Target: DUF4326 domain-containing protein, from Bacteria (the sequence may be one domain of it).

Target sequence: MPERVQLSRRRGYRKPEGAVVVARPSRWGNPFTVEEFGRHEAVRRYEQMIRWKLGDDPTLLDPLRGKDLACWCPFDGEPCHADVLLKLASEGETDD

Starting binder, a 90-residue minibinder: GEEEEEEAEENKDSYEQLKELLEAIVVDDDPELAKLQKRTLAKLEKLYKENPKNFAEAADKALEVLEKQSTDREKTLSEIEAIFDEALAQ

Structure prediction before any mutation:
Amino acid sequence: MPERVQLSRRRGYRKPEGAVVVARPSRWGNPFTVEEFGRHEAVRRYEQMIRWKLGDDPTLLDPLRGKDLACWCPFDGEPCHADVLLKLASEGETDD
Amino acid sequence: GEEEEEEAEENKDSYEQLKELLEAIVVDDDPELAKLQKRTLAKLEKLYKENPKNFAEAADKALEVLEKQSTDREKTLSEIEAIFDEALAQ
Repeated sequence: MPERVQLSRRRGYRKPEGAVVVARPSRWGNPFTVEEFGRHEAVRRYEQMIRWKLGDDPTLLDPLRGKDLACWCPFDGEPCHADVLLKLASEGETDD
Repeated sequence: GEEEEEEAEENKDSYEQLKELLEAIVVDDDPELAKLQKRTLAKLEKLYKENPKNFAEAADKALEVLEKQSTDREKTLSEIEAIFDEALAQ
């Protein structure tokens, strides 16, 4: 199953092959910053934005299907916009 | 020796990561930003191939800029280009 992976500055770090970078300032970055909105609200707004864009272009997330998604966010039990992308890119995981 | 081989491998890993992160920056809506991205990538490659002793420190500084996840693409690329320019000048 595709997963979120954490980017690192550590010497010798190698991003998993095929993982797509979704951190700012890539096209998949969350424009709603944690600094302005807090962690939960920033991710909630991101999901609303992506769902709205999917209504306009249902193929939007096709490049991400089946791909691990790489971002700087830590694994701290809190939501990340990469988790939104994983959820929405996965066919059949939506409630429709 | 052994230390030089490890450093070269780590430089390669950092180079590939930076190249991917810089290429991921959206520029198709801004021709001047696209020129900056291309120029910065060219300097990254030059530093990697021609200045391997200076590469490690410059790469870490560039990754630090990217880790900030700035919404300002031009500032991000300009700061990284300046880091590479400084490293290439030594």

The structures and binding outcomes described here are all computed; no measured affinity supports any of them.

### Glu20Lys

The first variant carries a single substitution in the binder's first helix, Glu20Lys. Computed binding goes down against the starting design, which remains the running best. Glu20 packs on the target's Lys15 and Val21 and forms a salt bridge with Lys15. Lys20 has neither contact and places a second positive charge close to Lys15. Repulsion between like charges probably accounts for the loss. Elsewhere, the side chain of binder Gln69 no longer hydrogen-bonds to the backbone of target Arg24.

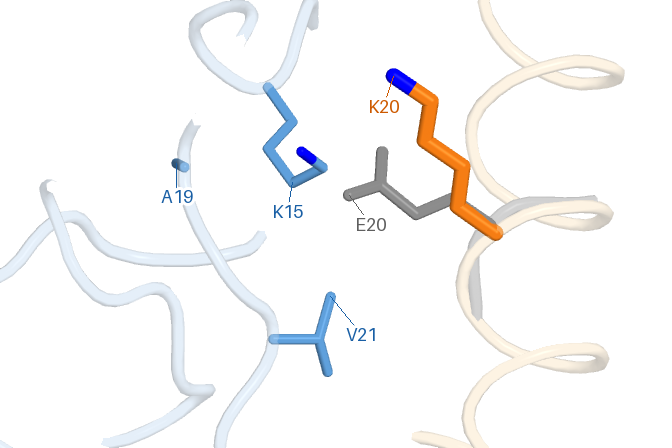
Close-up of Glu20Lys near target Lys15, Ala19 and Val21, with the old side chain in gray, the new one in orange and the target's residues in blue. Only one of the repeated predictions is pictured each time, with dashes for its possible hydrogen bonds; only those that persist from model to model count as bonds in the text.

### Glu64Ala

The next variant shortens a side chain in the binder's third helix, Glu64Ala. Computed binding is about level with the starting design, which stays the running best. Glu64 packs on the target's Arg9 but has no salt bridge with it, and Ala64 still packs there. Since no charge pairing is given up, the small effect is perhaps unsurprising.

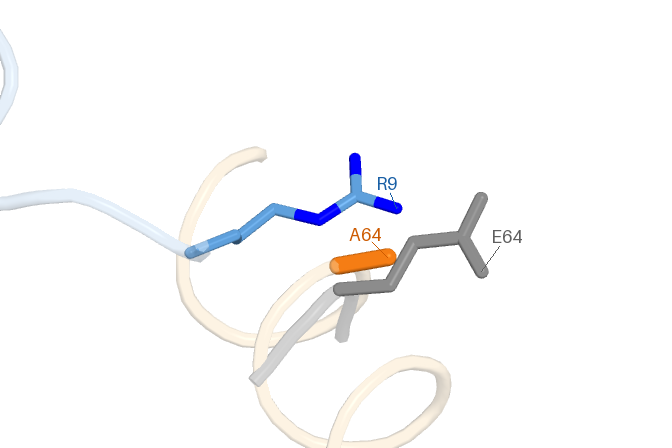
Close-up of Glu64Ala beside target Arg9.

### Glu20Asp, Val26Asp and Glu64Ala

This variant combines Glu20Asp in helix 1, Val26Asp in the loop that follows it, and Glu64Ala in helix 3. Computed binding goes up, and all three substitutions enter the running best. Asp20 keeps the salt bridge with target Lys15 and still packs on it, though the packing on Val21 is gone. Asp26 packs on target Arg27, as Val26 does. Ala64 again rests on Arg9. An acidic residue beside Arg27 plausibly suits that positive charge, although no salt bridge is seen there. Glu64Ala alone changes little, so the gain more likely comes from positions 20 and 26, which are not separated. It comes despite the loss of the Gln69 side-chain hydrogen bond to the backbone of Arg24.

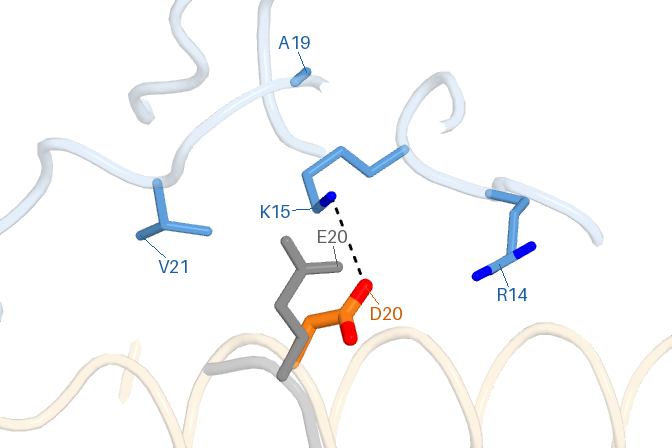
Close-up of Glu20Asp with target Arg14, Lys15, Ala19 and Val21.

### Ser14Asp

Here the only substitution is Ser14Asp, in helix 1. Computed binding goes up again, and Asp14 joins the running best. Ser14 makes only slight contact with the target's Arg11. Asp14 forms a salt bridge with Arg11, and its side chain hydrogen-bonds to the backbone of Gly12. The new charge pairing is a likely source of the gain. It outweighs several losses: the Gln17 side-chain hydrogen bond to the backbone of target Ser8, the Leu66 backbone hydrogen bond to Trp72, and the packing of Glu67 on Arg9.

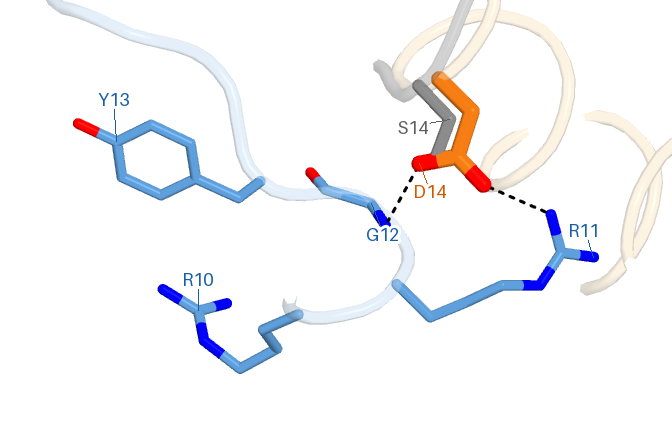
Close-up of Ser14Asp with target Arg10, Arg11, Gly12 and Tyr13.

### Asp13Phe, Gln17Leu and Glu67Ala

Three polar or charged binder residues become nonpolar in this variant: Asp13Phe and Gln17Leu in helix 1, and Glu67Ala in helix 3. Computed binding goes up, and all three are carried forward. Phe13 packs on target Gly12 and Arg14, just as Asp13 does. Gln17 packs on Tyr13 and Arg14 and hydrogen-bonds to Arg14 and to the backbone of Lys15; Leu17 packs on Tyr13 and Lys15 instead. Ala67 keeps the packing on Trp72 but gives up Glu67's salt bridge with Arg9. The salt bridge between binder Glu16 and Arg14 also disappears. Polar contacts are lost overall, so the contact list does not explain the rise, and the three substitutions cannot be ranked.

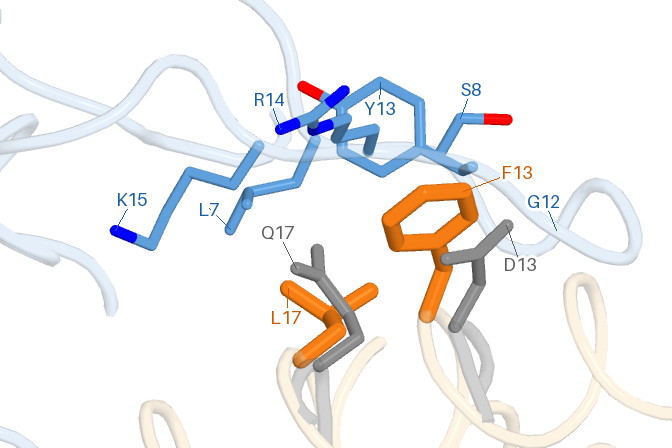
Close-up of Asp13Phe and Gln17Leu with target Leu7, Ser8, Gly12, Tyr13, Arg14 and Lys15.

### Phe13His, Asp20Ile and Leu21Phe

All three substitutions in this variant lie in helix 1: Phe13His, Asp20Ile and Leu21Phe. Computed binding goes far down, and the running best is unchanged. His13 retains the packing on target Gly12 and Arg14. Ile20 still packs on Lys15 but cannot form the salt bridge that Asp20 makes. Phe21 reaches Leu7 and Trp72 as well as Val21, yet packing is lost nearby: Ala24 on Val21, Ala56 on Arg11 and Arg73 on Pro25. Losing the charge pairing at Lys15 may contribute, but the blame cannot be divided.

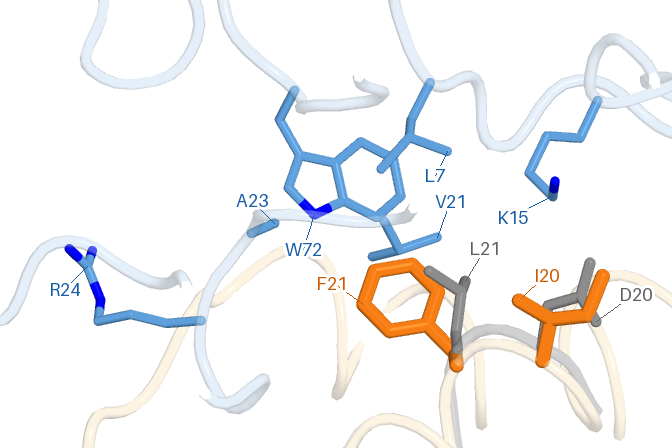
Close-up of Asp20Ile and Leu21Phe with target Leu7, Lys15, Val21, Ala23, Arg24 and Trp72.

### Glu10Leu, Ala67Lys and Thr71Trp

This variant joins Glu10Leu in helix 1, Ala67Lys in helix 3 and Thr71Trp in the loop before helix 4. Computed binding goes far down, so none of them is kept. In the running best, Glu10 packs on target Arg11 and Gly12 and forms a salt bridge with Arg11, Ala67 packs on Trp72, and Thr71 packs on Arg24. The model does not settle on a placement for the variant, so its new contacts cannot be read. Removing a negative charge and adding a positive one seems a poor match for this arginine-rich surface, but the effect of each substitution remains unresolved.

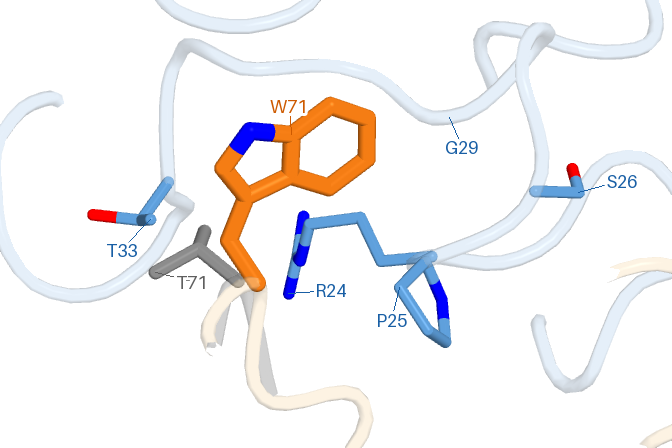
Close-up of Thr71Trp with target Arg24, Pro25, Ser26, Gly29 and Thr33.

### Phe13Asp, Leu22Ile and Ala67Glu

Two positions return to their starting residues here, Phe13Asp in helix 1 and Ala67Glu in helix 3, alongside Leu22Ile in helix 1. Computed binding barely moves, and the running best stands. Asp13 keeps the packing on target Gly12 and Arg14 and adds a salt bridge with Arg14. Glu67 regains its salt bridge with Arg9 while still packing on Trp72. Residue 22 has no steady target contact in either form. Gln69 gains packing on Ala23, while Ala56 loses its packing on Arg11. Both nonpolar and acidic residues therefore appear workable at positions 13 and 67, at least in this combination.

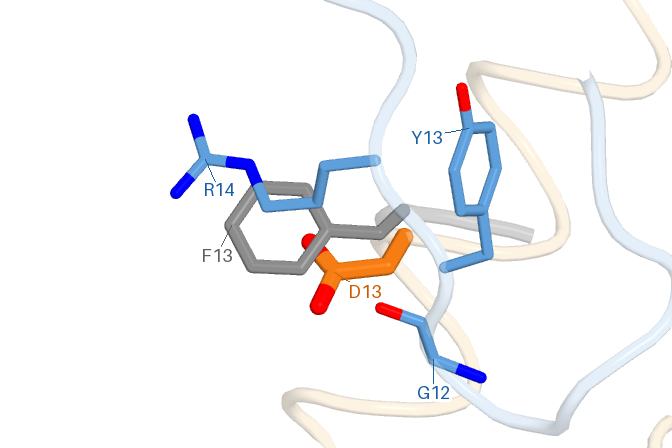
Close-up of Phe13Asp with target Gly12, Tyr13 and Arg14.

### Glu10Asp, Leu17Val and Ala64Leu

The substitutions are Glu10Asp and Leu17Val in helix 1, with Ala64Leu in helix 3. Computed binding goes down, and the running best is retained. Asp10 still packs on target Arg11 and Gly12 but loses the salt bridge with Arg11, perhaps because its side chain is shorter. Val17 keeps Tyr13 and loses Lys15. Leu64 packs on Arg9, where Ala64 has only marginal contact, and Gln69 gains packing on Ala23. These additions do not offset the decline, whose source is not isolated.

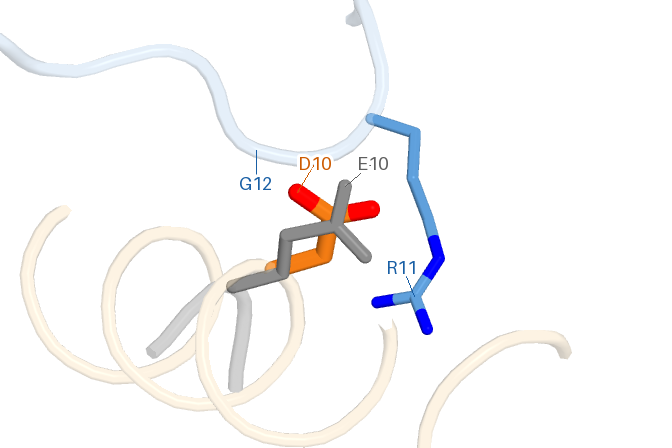
Close-up of Glu10Asp with target Arg11 and Gly12.

### Asn51Met

A single loop substitution, Asn51Met, defines this variant. Computed binding stays about where it was, and Asn51 is kept. Neither residue has a steady contact with the target, which fits the flat result.

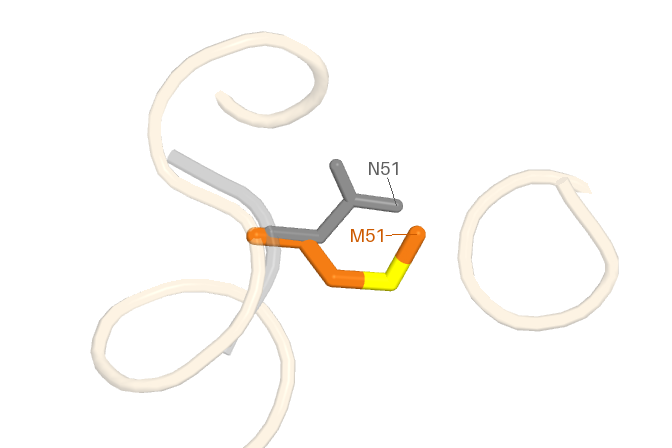
Close-up of Asn51Met, with no target residue close enough to be drawn.

### Phe13Glu, Asp14Leu and Leu17Met

Three helix 1 positions change together: Phe13Glu, Asp14Leu and Leu17Met. Computed binding goes far down, leaving the running best in place. Glu13 packs on target Arg14 and forms a salt bridge with it, but the packing on Gly12 is gone. Leu14 has no steady contact, so Asp14's salt bridge with Arg11 and hydrogen bond to the backbone of Gly12 both vanish. Met17 keeps Tyr13 but not Lys15. Around Arg11, the Asn11 hydrogen bond and Ala56 packing are lost, as is Glu10's packing on Gly12. A nonpolar Leu14 cannot pair with Arg11, a plausible part of the drop.

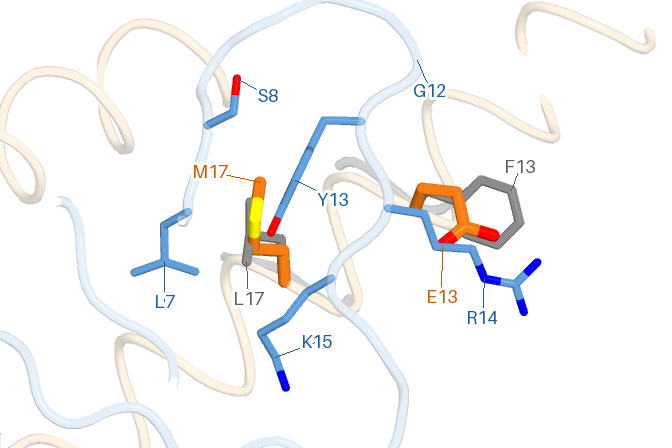
Close-up of Phe13Glu and Leu17Met with target Leu7, Ser8, Gly12, Tyr13, Arg14 and Lys15.

### Ala24Ile, Ile25Gln and Leu66Asn

This variant has Ala24Ile at the end of helix 1, Ile25Gln in the adjoining loop and Leu66Asn in helix 3. Computed binding goes far down, and the running best does not change. There, Ala24 packs on target Val21, Ile25 packs on Pro25, and Leu66 lightly touches Arg24 and Trp72. The variant has no reliable modelled placement, so its contacts cannot be compared. Polar side chains replacing two nonpolar ones may suit this area poorly, though the larger Ile24 could also matter.

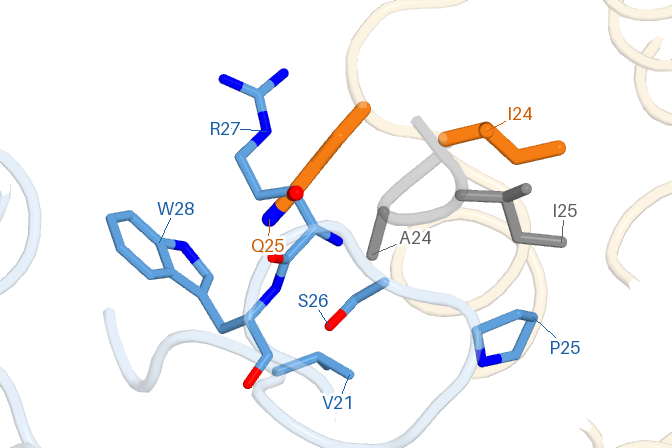
Close-up of Ala24Ile and Ile25Gln, laid onto the earlier design's pose, with target Val21, Pro25, Ser26, Arg27 and Trp28.

### Leu21Ala

Only one residue differs here, Leu21Ala in helix 1. Computed binding goes down, and Leu21 remains in the running best. Leu21 packs on target Val21, while Ala21 only grazes it. The smaller side chain probably leaves too little nonpolar contact, and new packing of binder Thr76 on Pro25 does not make up for it.

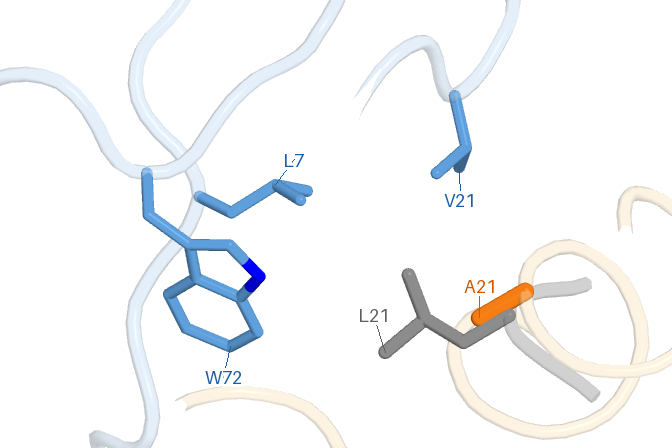
Close-up of Leu21Ala with target Leu7, Val21 and Trp72.

### Glu10Gln, Asp60Gly and Leu66Phe

Glu10Gln in helix 1 is combined with Asp60Gly and Leu66Phe in helix 3. Computed binding goes far down, and all three are dropped. Gln10 packs on target Arg11 and its side chain hydrogen-bonds to the backbone of Gly12, but the salt bridge with Arg11 is gone. Gly60 likewise loses Asp60's salt bridge with Arg9. Phe66 packs on Pro25, as does Thr76. Asn11 and Asp14 also lose their polar contacts with Arg11 and Gly12. Losing several charge pairings at once is a likely factor, with no single substitution identified as the cause.

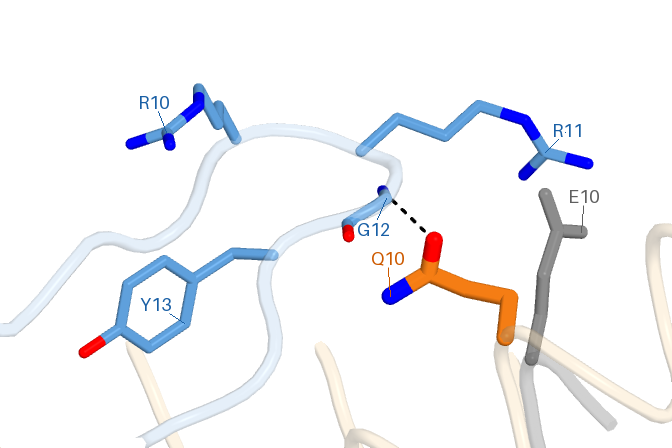
Close-up of Glu10Gln with target Arg10, Arg11, Gly12 and Tyr13.

### Glu7Arg, Asp14Ser and Ile25Val

This variant pairs Glu7Arg and Asp14Ser in helix 1 with Ile25Val in the following loop. Computed binding is essentially unchanged, so the running best stays. Arg7 loses Glu7's faint contact with target Arg11. Ser14 gives up the salt bridge with Arg11 and the hydrogen bond to the backbone of Gly12, and Asn11 and Ala56 also lose contacts with Arg11. Val25 still packs on Pro25, and Asp26 gains a backbone-to-backbone hydrogen bond with Pro25. The contacts do not clearly explain why so many losses cost so little.

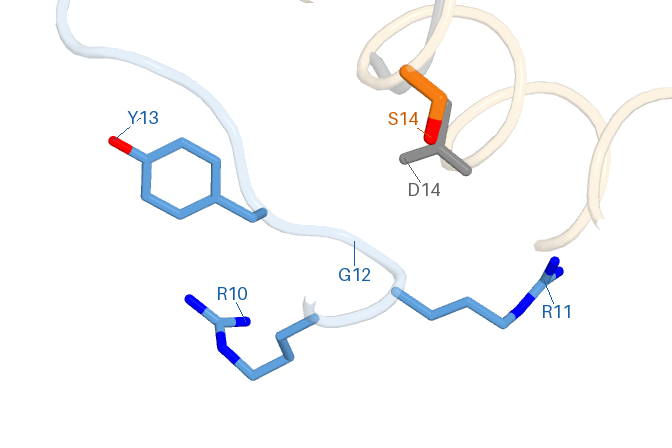
Close-up of Asp14Ser with target Arg10, Arg11, Gly12 and Tyr13.

### Glu10Ile, Phe13Arg and Asp26Gln

The substitutions are Glu10Ile and Phe13Arg in helix 1, plus Asp26Gln in the loop after it. Computed binding holds about level, and the running best is not replaced. Ile10 packs on target Arg11 and Gly12 without the salt bridge. Arg13 packs on Gly12 and Arg14 despite the like charge near Arg14, and Gln26 still packs on Arg27. Ala56 loses its packing on Arg11. Retained packing may cushion the lost charge pairing, but offsetting effects cannot be excluded.

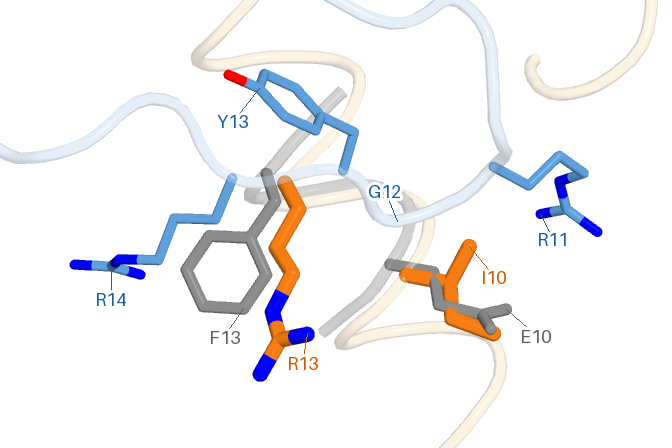
Close-up of Glu10Ile and Phe13Arg with target Arg11, Gly12, Tyr13 and Arg14.

### The final design

The overall best is the variant that introduces Phe13, Leu17 and Ala67, on top of Asp14, Asp20, Asp26 and Ala64. Its computed binding is far above that of the starting design, and its modelled interface is confident.

Final binder sequence: GEEEEEEAEENKFDYELLKDLLEAIDVDDDPELAKLQKRTLAKLEKLYKENPKNFAEAADKALAVLAKQSTDREKTLSEIEAIFDEALAQ

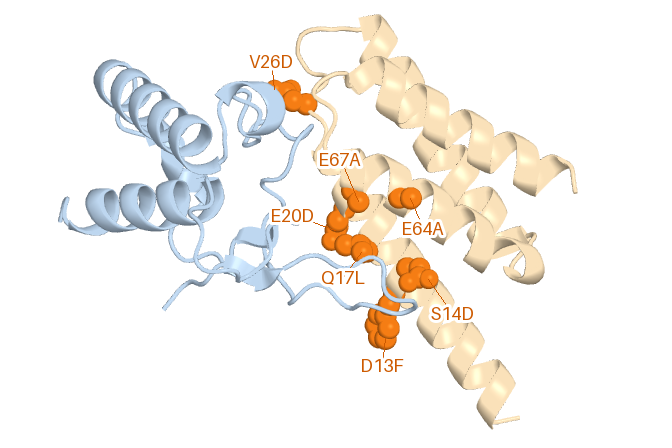
The whole final complex, with the target in pale blue, the binder in pale orange and the side chains that differ from the start as orange spheres.

### What this target wants from a binder

The predictions favor a first helix that meets the target's basic loop with acidic side chains and the neighboring nonpolar patch with modest hydrophobic ones. The clearest position is 20: Glu or Asp can pair with target Lys15, while Lys alone lowers computed binding. Position 21 favors Leu against Val21; Ala alone is too small, and Phe appears only in a much weaker combination.

Asp14 helps when introduced alone, but a later return to Ser alongside other changes costs little, so its value depends on context. Glu10 pairs with Arg11 in the best design, yet Ile is tolerated in one combination. Position 13 accepts Phe, Asp or Arg in combinations that score alike, so no one chemistry is required. Leu17 packs on Tyr13 and Lys15; Val and Met occur only in weaker combinations.

Beyond the helix, Ile or Val at position 25 suits Pro25, and Asp or Gln at 26 can pack on Arg27. In helix 3, Asp60 pairs with Arg9, Ala works at 64, and either Ala or Glu works at 67.

The main thing to avoid is positive charge facing Lys15. It is also prudent not to strip out several acidic contacts together, or to put polar or bulky residues into the packing around Val21, Pro25 and Arg24, though those warnings rest on combined substitutions.